Engineer: The target is an archaeal molybdopterin-guanine dinucleotide biosynthesis protein B, with this sequence: MKAISVVGPHKSGKTTLVTALVRALAEHGRVGTIKHMPGHPMDQGDTGRHFQVGASVVMGLGQACMRLCREWTLESALQDLEESGMDYAIVEGFKNSALPKIVLGGIKVTNAVRELNVSQLDEDTVKELAEMVMQMEDY

The starting design is a 65-residue minibinder: SNTITITLDAPATAADSRDAMRRGLAEARERGMDDYQVSIIFDDETGNLEILIMDRADQEAYLAQ

Folding the sequences together gives this model.
């Protein structure tokens, strides 16, 4: 399975690039995605309780986060995608991972294999990125 | 639509996620989904995990939201 991350600051066009790349790669194999939605720092007393009243989620947030941080990881999710038969894994975010990264918005990360702005996305650029991913070493 | 949605409320472990994936793929096979794609969403605020098993058109539409 080929695995790559798309990283950049908020509103740098990560979702636009991920969507375009997934569409291009889906013509050549099965594509999995992983998205990490960073938590909001809201857990402060009564205000935190009111925010946590949404749905079935509130009753385990603090304990659940501690358990998930110890057991569920990006690597376990990538293993699940590989075992499910995905040919490509496109990760949105996780800028501190060891994955090869397509970098938007000029942030500094390890293992950057391509840097661009979302304004540079056209059909030829997306095709080049998809071909790069298909030629990468397996994860 | 032919989307299989699996929600794991916190606390979900890596083992729980793997079991949920295997059950979801078994359901996809039973439905005859030959060309499935998988999306995994982790919510840091809630600790919830969502696994979506979709055909290509559904995954593309989901990601474009």
């Amino acid at each position: 399975m080929k695995a790559i991350s798309v990283v950049g600051p908020h509103k740098s066009g990560k979702t636009t690039l991920v969507t375009a790349l997934v569409r291009a790669l889906a013509e050549h194999g099965r594509v999995g995605t992983i998205k990490h939605m960073p938590g909001h720092p809201m857990d402060q007393g009564d205000t935190g309780r009111h925010f946590q009243v949404g749905a079935s989620v509130v009753m385990g947030l603090g304990q659940a986060c501690m358990r998930l941080c110890r057991e569920w990881t990006l690597e376990s999710a990538l293993q699940d995608l590989e075992e499910s038969g995905m040919d490509y894994a496109i990760v949105e975010g996780f800028k501190n991972s060891a994955l090869p990264k397509i970098v938007l918005g000029g942030i500094k990360v390890t293992n950057a294999v391509r840097e661009l702005n979302v304004s540079q996305l056209d059909e030829d650029t997306v095709k080049e990125l998809a071909e790069m991913v298909m030629q990468m070493e397996d994860y | 639509s032919n989307t299989i949605t699996i929600t794991l409320d916190a606390p979900a472990t890596a083992a729980d996620s793997r079991d949920a994936m295997r059950r979801g793929l078994a359901e996809a096979r039973e439905r005859g989904m030959d060309d499935y794609q998988v999306s995994i969403i982790f919510d840091d605020e809630t600790g919830n995990l969502e696994i979506l098993i979709m055909d290509r058109a559904d995954q593309e539409a989901y990601l474009a939201q």

How does it sit?

Analyst: All structures and binding effects here are computed, not measured. The binder's second strand pairs with the target strand around T33 and K35, placing binder V38 and I40 against target L81. Its first helix lies by target D80 and S84, and its second by target T19 to A26.

Engineer: Do V to I at position 38 and E to D at position 45 make it a weaker binder?

Analyst: Not weaker; predicted stronger, in fact. The pose shifts. Binder I38 still rests on target L81 and M86 and adds a backbone hydrogen bond to target V31, while the shorter D45 gains a hydrogen bond to the target's H40 side chain. Either edit could be responsible. This mutant becomes the parent sequence.

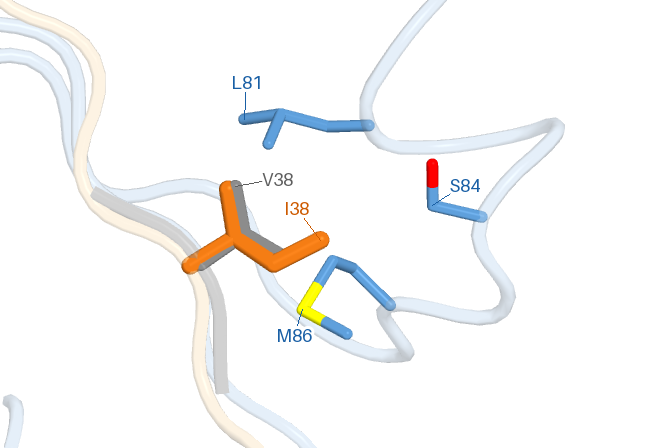
V to I at position 38 beside target L81, S84 and M86, with the old side chain gray, the new one orange and target residues blue. In every panel, a dashed line is a polar contact in that particular model; the text counts only contacts that most of the models share.

Engineer: What's the effect of A to W at position 14?

Analyst: Negative, as predicted. The alanine only grazes target E71 and S76. Tryptophan reaches target S76 and Q79, but binder R22 loses its salt bridge to target E83, and binder I38 its bond to target V31. The bulky ring may displace the first helix.

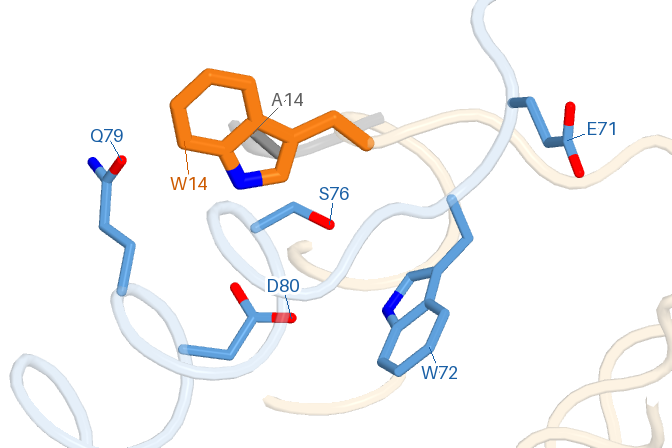
A to W at position 14, with target E71, S76 and Q79.

Engineer: Tell me whether Y to K at position 36 with L to A at position 49 gains or loses affinity.

Analyst: It loses a great deal of predicted affinity, and no reliable pose emerges. Binder Y36 lies against target R30 and M86, and binder L49 against target W72. Both edits remove nonpolar surface, so either could be the cause.

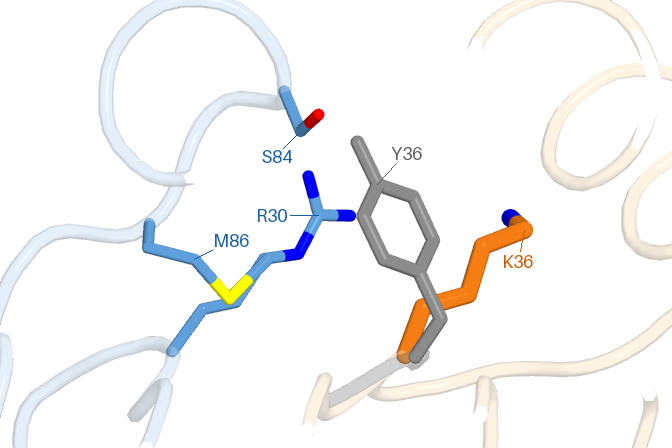
Y to K at position 36, with target R30, S84 and M86.

Engineer: Is the binder weaker with S to V at position 17 and D to E at position 45?

Analyst: Yes, much weaker in the prediction. Valine cannot keep the serine's hydrogen bond to target D80 and meets target W72 instead. In the shifted pose, binder E45 lacks the aspartate's hold on target G39 and H40. Glutamate does reach that histidine in the starting design, so its length alone seems an incomplete explanation.

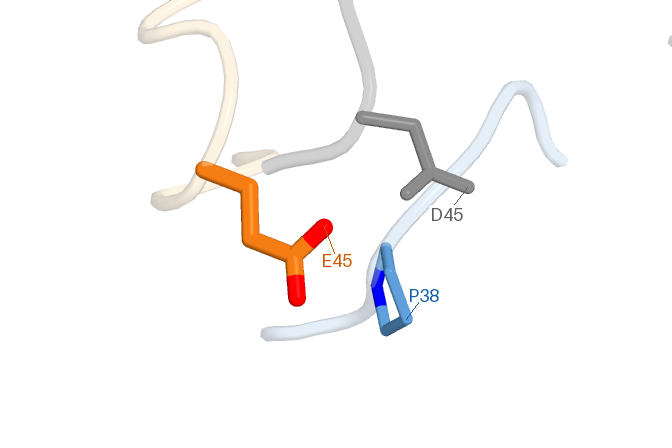
D to E at position 45 near target P38, with the old binder laid onto the new pose.

Engineer: How would you sum up Q to E at position 37 with T to D at position 46?

Analyst: Strongly negative for predicted binding, with no dependable pose. Binder Q37 hydrogen-bonds to the backbone of target V31, and glutamate lacks its amide donor. Binder T46 only brushes target M66. The lost donor is one possible cause, but the edits aren't separated.

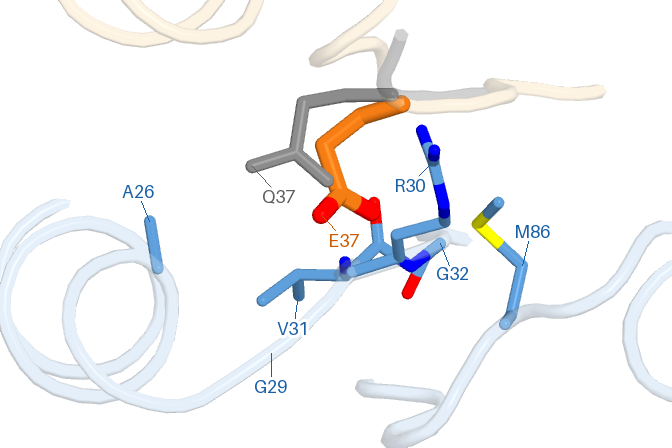
Q to E at position 37 near target R30 and V31, with the mutant laid onto the earlier pose.

Engineer: Does S to E at position 39 with I to F at position 40 gain or lose affinity?

Analyst: It is predicted to lose heavily, and its placement is uncertain. In the parent sequence, S39 hydrogen-bonds to target T33 and I40 fits against target A77 and L81. Larger side chains may crowd the middle of the strand pairing.

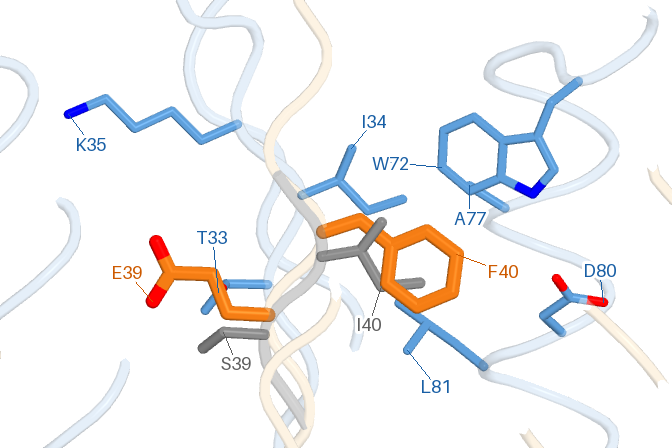
S to E at position 39 and I to F at position 40 near target T33, A77 and L81, with the mutant laid onto the earlier pose.

Engineer: Do S to Y at position 39 and I to Y at position 40 weaken it?

Analyst: Yes, greatly, by prediction, and again no pose is trustworthy. Rings replace both the small serine at target T33 and the branched isoleucine at target L81. That fits crowding, without showing which position objects.

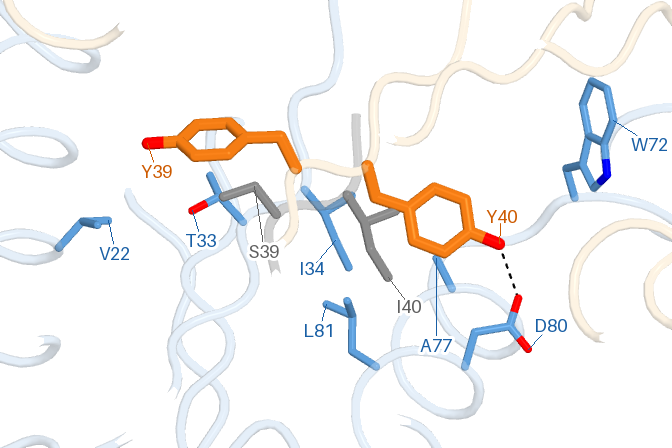
S to Y at position 39 and I to Y at position 40, with target T33, A77 and L81.

Engineer: What's the effect of D to I at position 44 with L to G at position 63?

Analyst: Sharply negative in the model, with no settled pose. Isoleucine cannot make binder D44's side-chain hydrogen bond to target H36. Glycine removes the leucine that covers target T19, V22 and T33, and may loosen the binder's second helix.

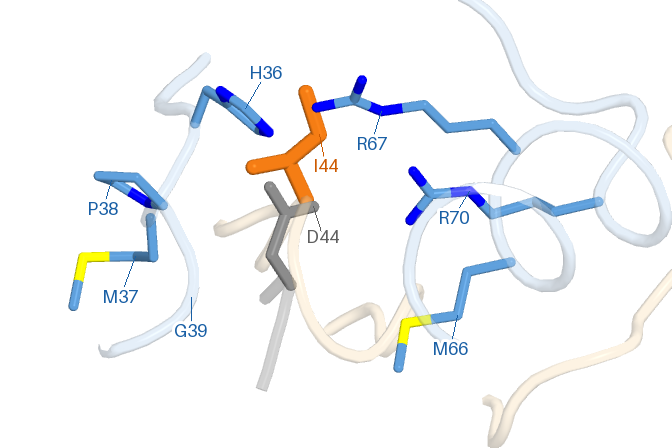
D to I at position 44 near target H36, M37 and P38, with the mutant laid onto the earlier pose.

Engineer: Does the mutant with P to V at position 11 and R to Y at position 18 gain or lose?

Analyst: It loses predicted affinity. Valine gives up the proline's contact with target C69. Tyrosine, like the arginine, only skims target D80 and E83, but it offers those acids no positive charge. The salt bridge from binder R22 to target E83 also goes.

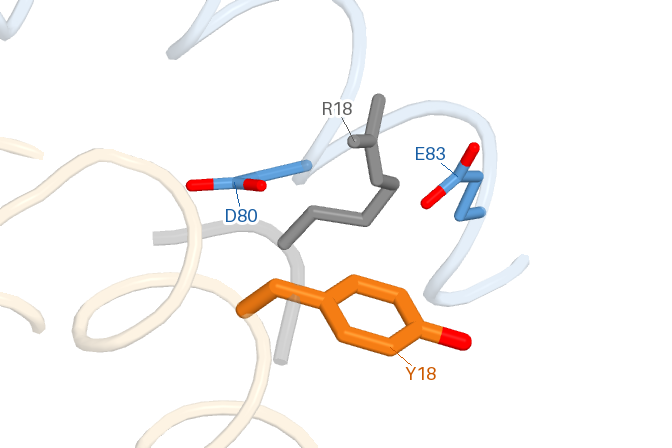
R to Y at position 18, with target D80 and E83.

Engineer: Does I to T at position 40, alone, make a weaker binder?

Analyst: Yes, a far weaker one is predicted, without a credible pose. Threonine keeps the branching but is smaller and brings a hydroxyl to target A77 and L81. With the aromatic mutants, this suggests the site wants a medium-sized aliphatic side chain.

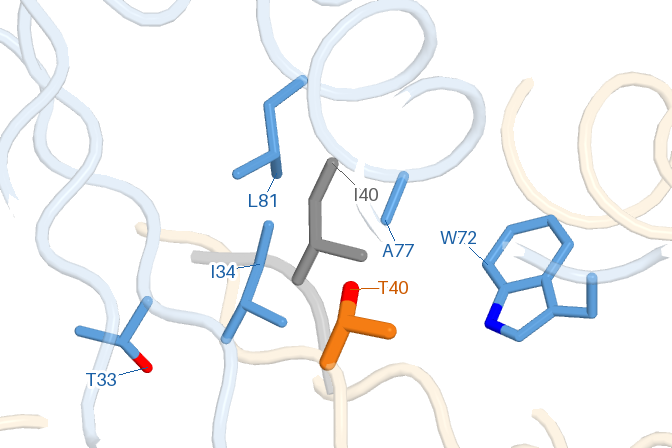
I to T at position 40, with target I34, A77 and L81.

Engineer: What about Q to S at position 59 with A to H at position 64?

Analyst: Negative, computationally. Histidine adds a hydrogen bond to target R23, where alanine only grazes target T19. But serine seems too short to keep binder Q59's bond to the target V31 backbone, and binder Y36 and Q37 lose their own bonds to target R30 and V31.

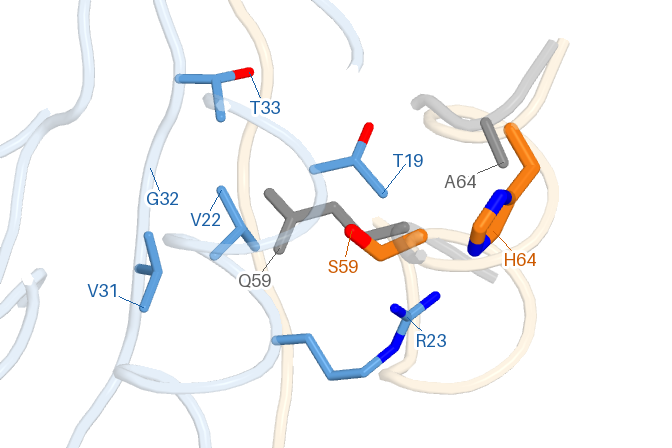
Q to S at position 59 and A to H at position 64, with target T19, R23 and V31.

Engineer: Tell me whether I to L at position 38 with G to W at position 47 gains or loses.

Analyst: Predicted affinity falls steeply, and the pose is unresolved. Leucine branches farther from the backbone and may suit target L81 and M86 less well. Alternatively, tryptophan may not fit where the binder's glycine sits close to target R70.

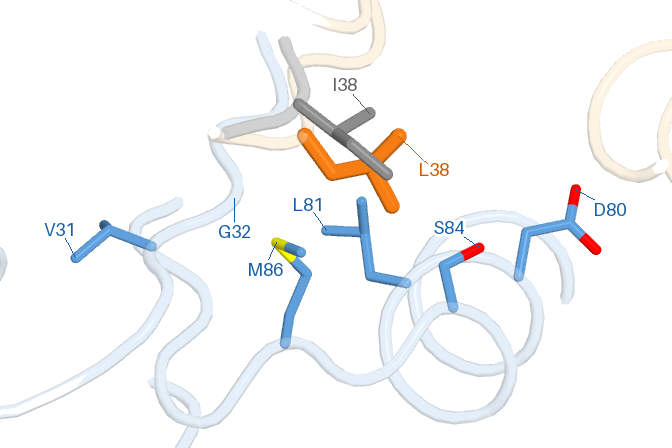
I to L at position 38 near target L81 and M86, with the mutant laid onto the earlier pose.

Engineer: Are S to P at position 17 and I to T at position 38 weakening edits?

Analyst: Together, yes: the mutant is predicted far weaker and has no convincing pose. Proline removes the hydrogen bond to target D80 and may distort the binder's helix. Threonine puts a polar group against target L81 and M86.

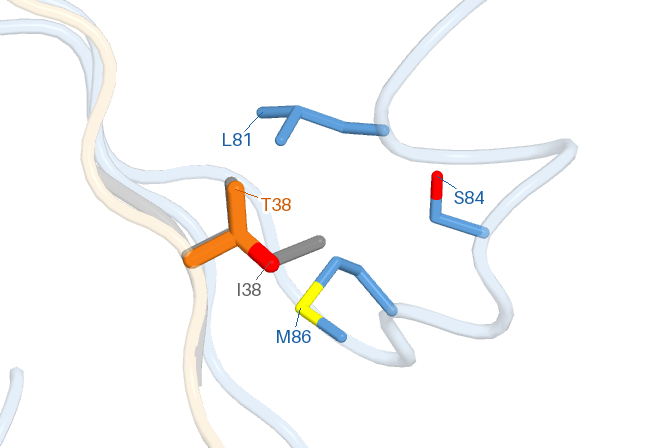
I to T at position 38 near target L81, S84 and M86, with the mutant laid onto the earlier pose.

Engineer: What's the effect of L to P at position 25 with D to E at position 34?

Analyst: Very negative for modelled binding. Binder E34 keeps the backbone bond to target R30, but proline nearly loses the leucine's contact with target S84. The pose shifts, and binder I40 leaves target A77. Proline disrupting the first helix is a plausible reason.

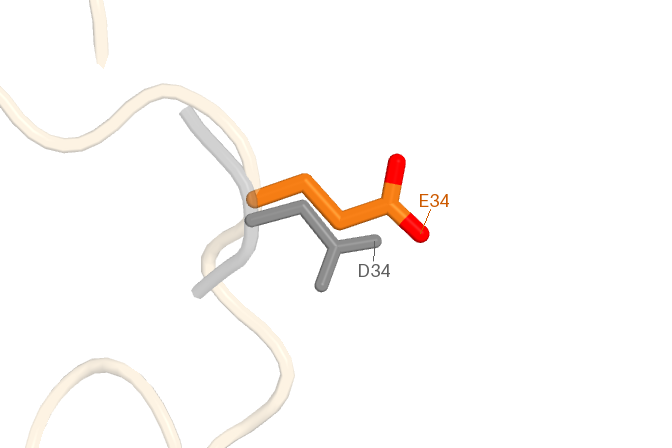
D to E at position 34, with no target residue close enough to be drawn.

Engineer: Does F to Y at position 42 gain or lose affinity?

Analyst: It gains predicted affinity and becomes the parent sequence. The ring stays against target H36 and W72 but leaves target R70, T73 and F94. As the pose shifts, binder A12 and A14 form backbone hydrogen bonds with target W72 and R70. The hydroxyl has no evident partner, so the benefit may come from that repositioning.

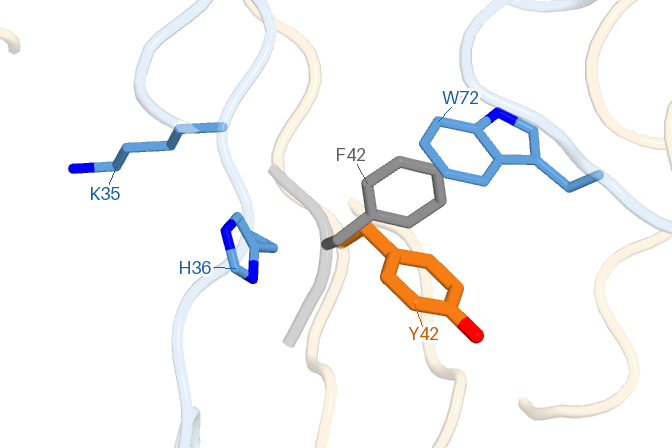
F to Y at position 42 near target K35, H36 and W72, with the old binder laid onto the new pose.

Engineer: Do Q to R at position 37 and E to Q at position 50 make a weaker binder?

Analyst: No, a much stronger one is predicted, and both edits carry forward. The pose shifts, and the contacts don't explain the gain. Binder R37 still lies against target R30 and V31, but loses the glutamine's hydrogen bond and sits near a like charge. So that bond alone is unlikely to explain the earlier glutamate result. Binder position 50 has no steady contact before or after.

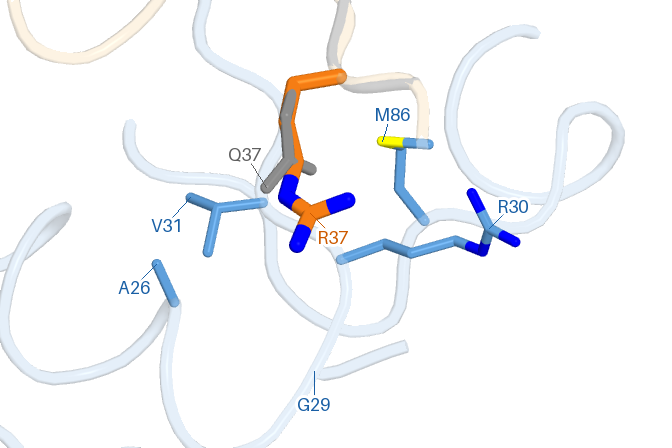
Q to R at position 37 near target R30 and V31, with the old binder laid onto the new pose.

Engineer: What's the effect of A to G at position 10 with D to T at position 55?

Analyst: Positive, by prediction, so both are kept. Neither position holds a steady target contact before or after. The pose shifts and binder R56 regains a hydrogen bond to the backbone of target A26, so the effect is presumably indirect.

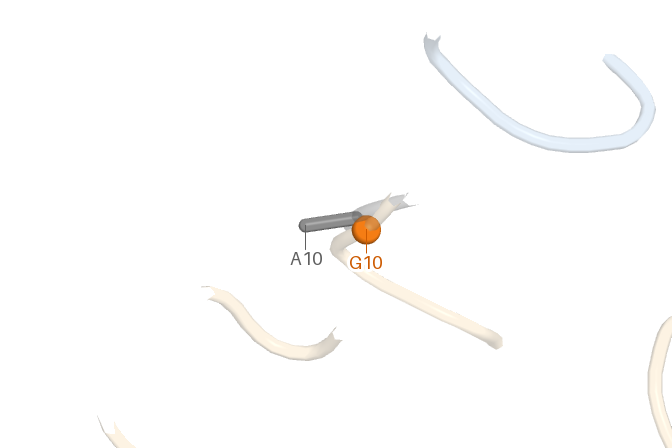
A to G at position 10, with the old binder laid onto the new pose and no target residue close enough to be drawn.

Engineer: Which design is best overall?

Analyst: That latest mutant, predicted to bind far better than the start, with a confidently modelled interface. It carries G10, R37, I38, Y42, D45, Q50 and T55: SNTITITLDGPATAADSRDAMRRGLAEARERGMDDYRISIIYDDDTGNLQILIMTRADQEAYLAQ

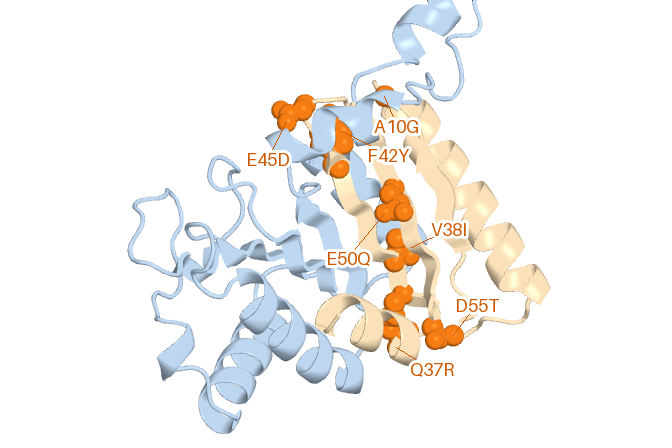
The whole final complex, with the target pale blue, the binder pale orange and side chains that differ from the start as orange spheres.

Engineer: What does this target want from a binder?

Analyst: The predictions favor a strand that pairs with target T33, K35 and M37. Along it, they favor branched nonpolar residues at binder positions 38 and 40 against target L81, a small polar residue at 39 for target T33, and tyrosine over phenylalanine at 42 by target W72. The evidence is cleanest at 40 and 42, where edits appear alone.

Paired edits support, less firmly, keeping binder Y36 on target M86, L49 on target W72, Q59 by target V31 and L63 on target V22. Arginine at binder position 37 is accepted despite target R30 nearby.

The predictions argue against threonine at 40 and tryptophan at 14 and, more tentatively, against bulk at 39 and 40, glutamate at 37 and proline in the first helix.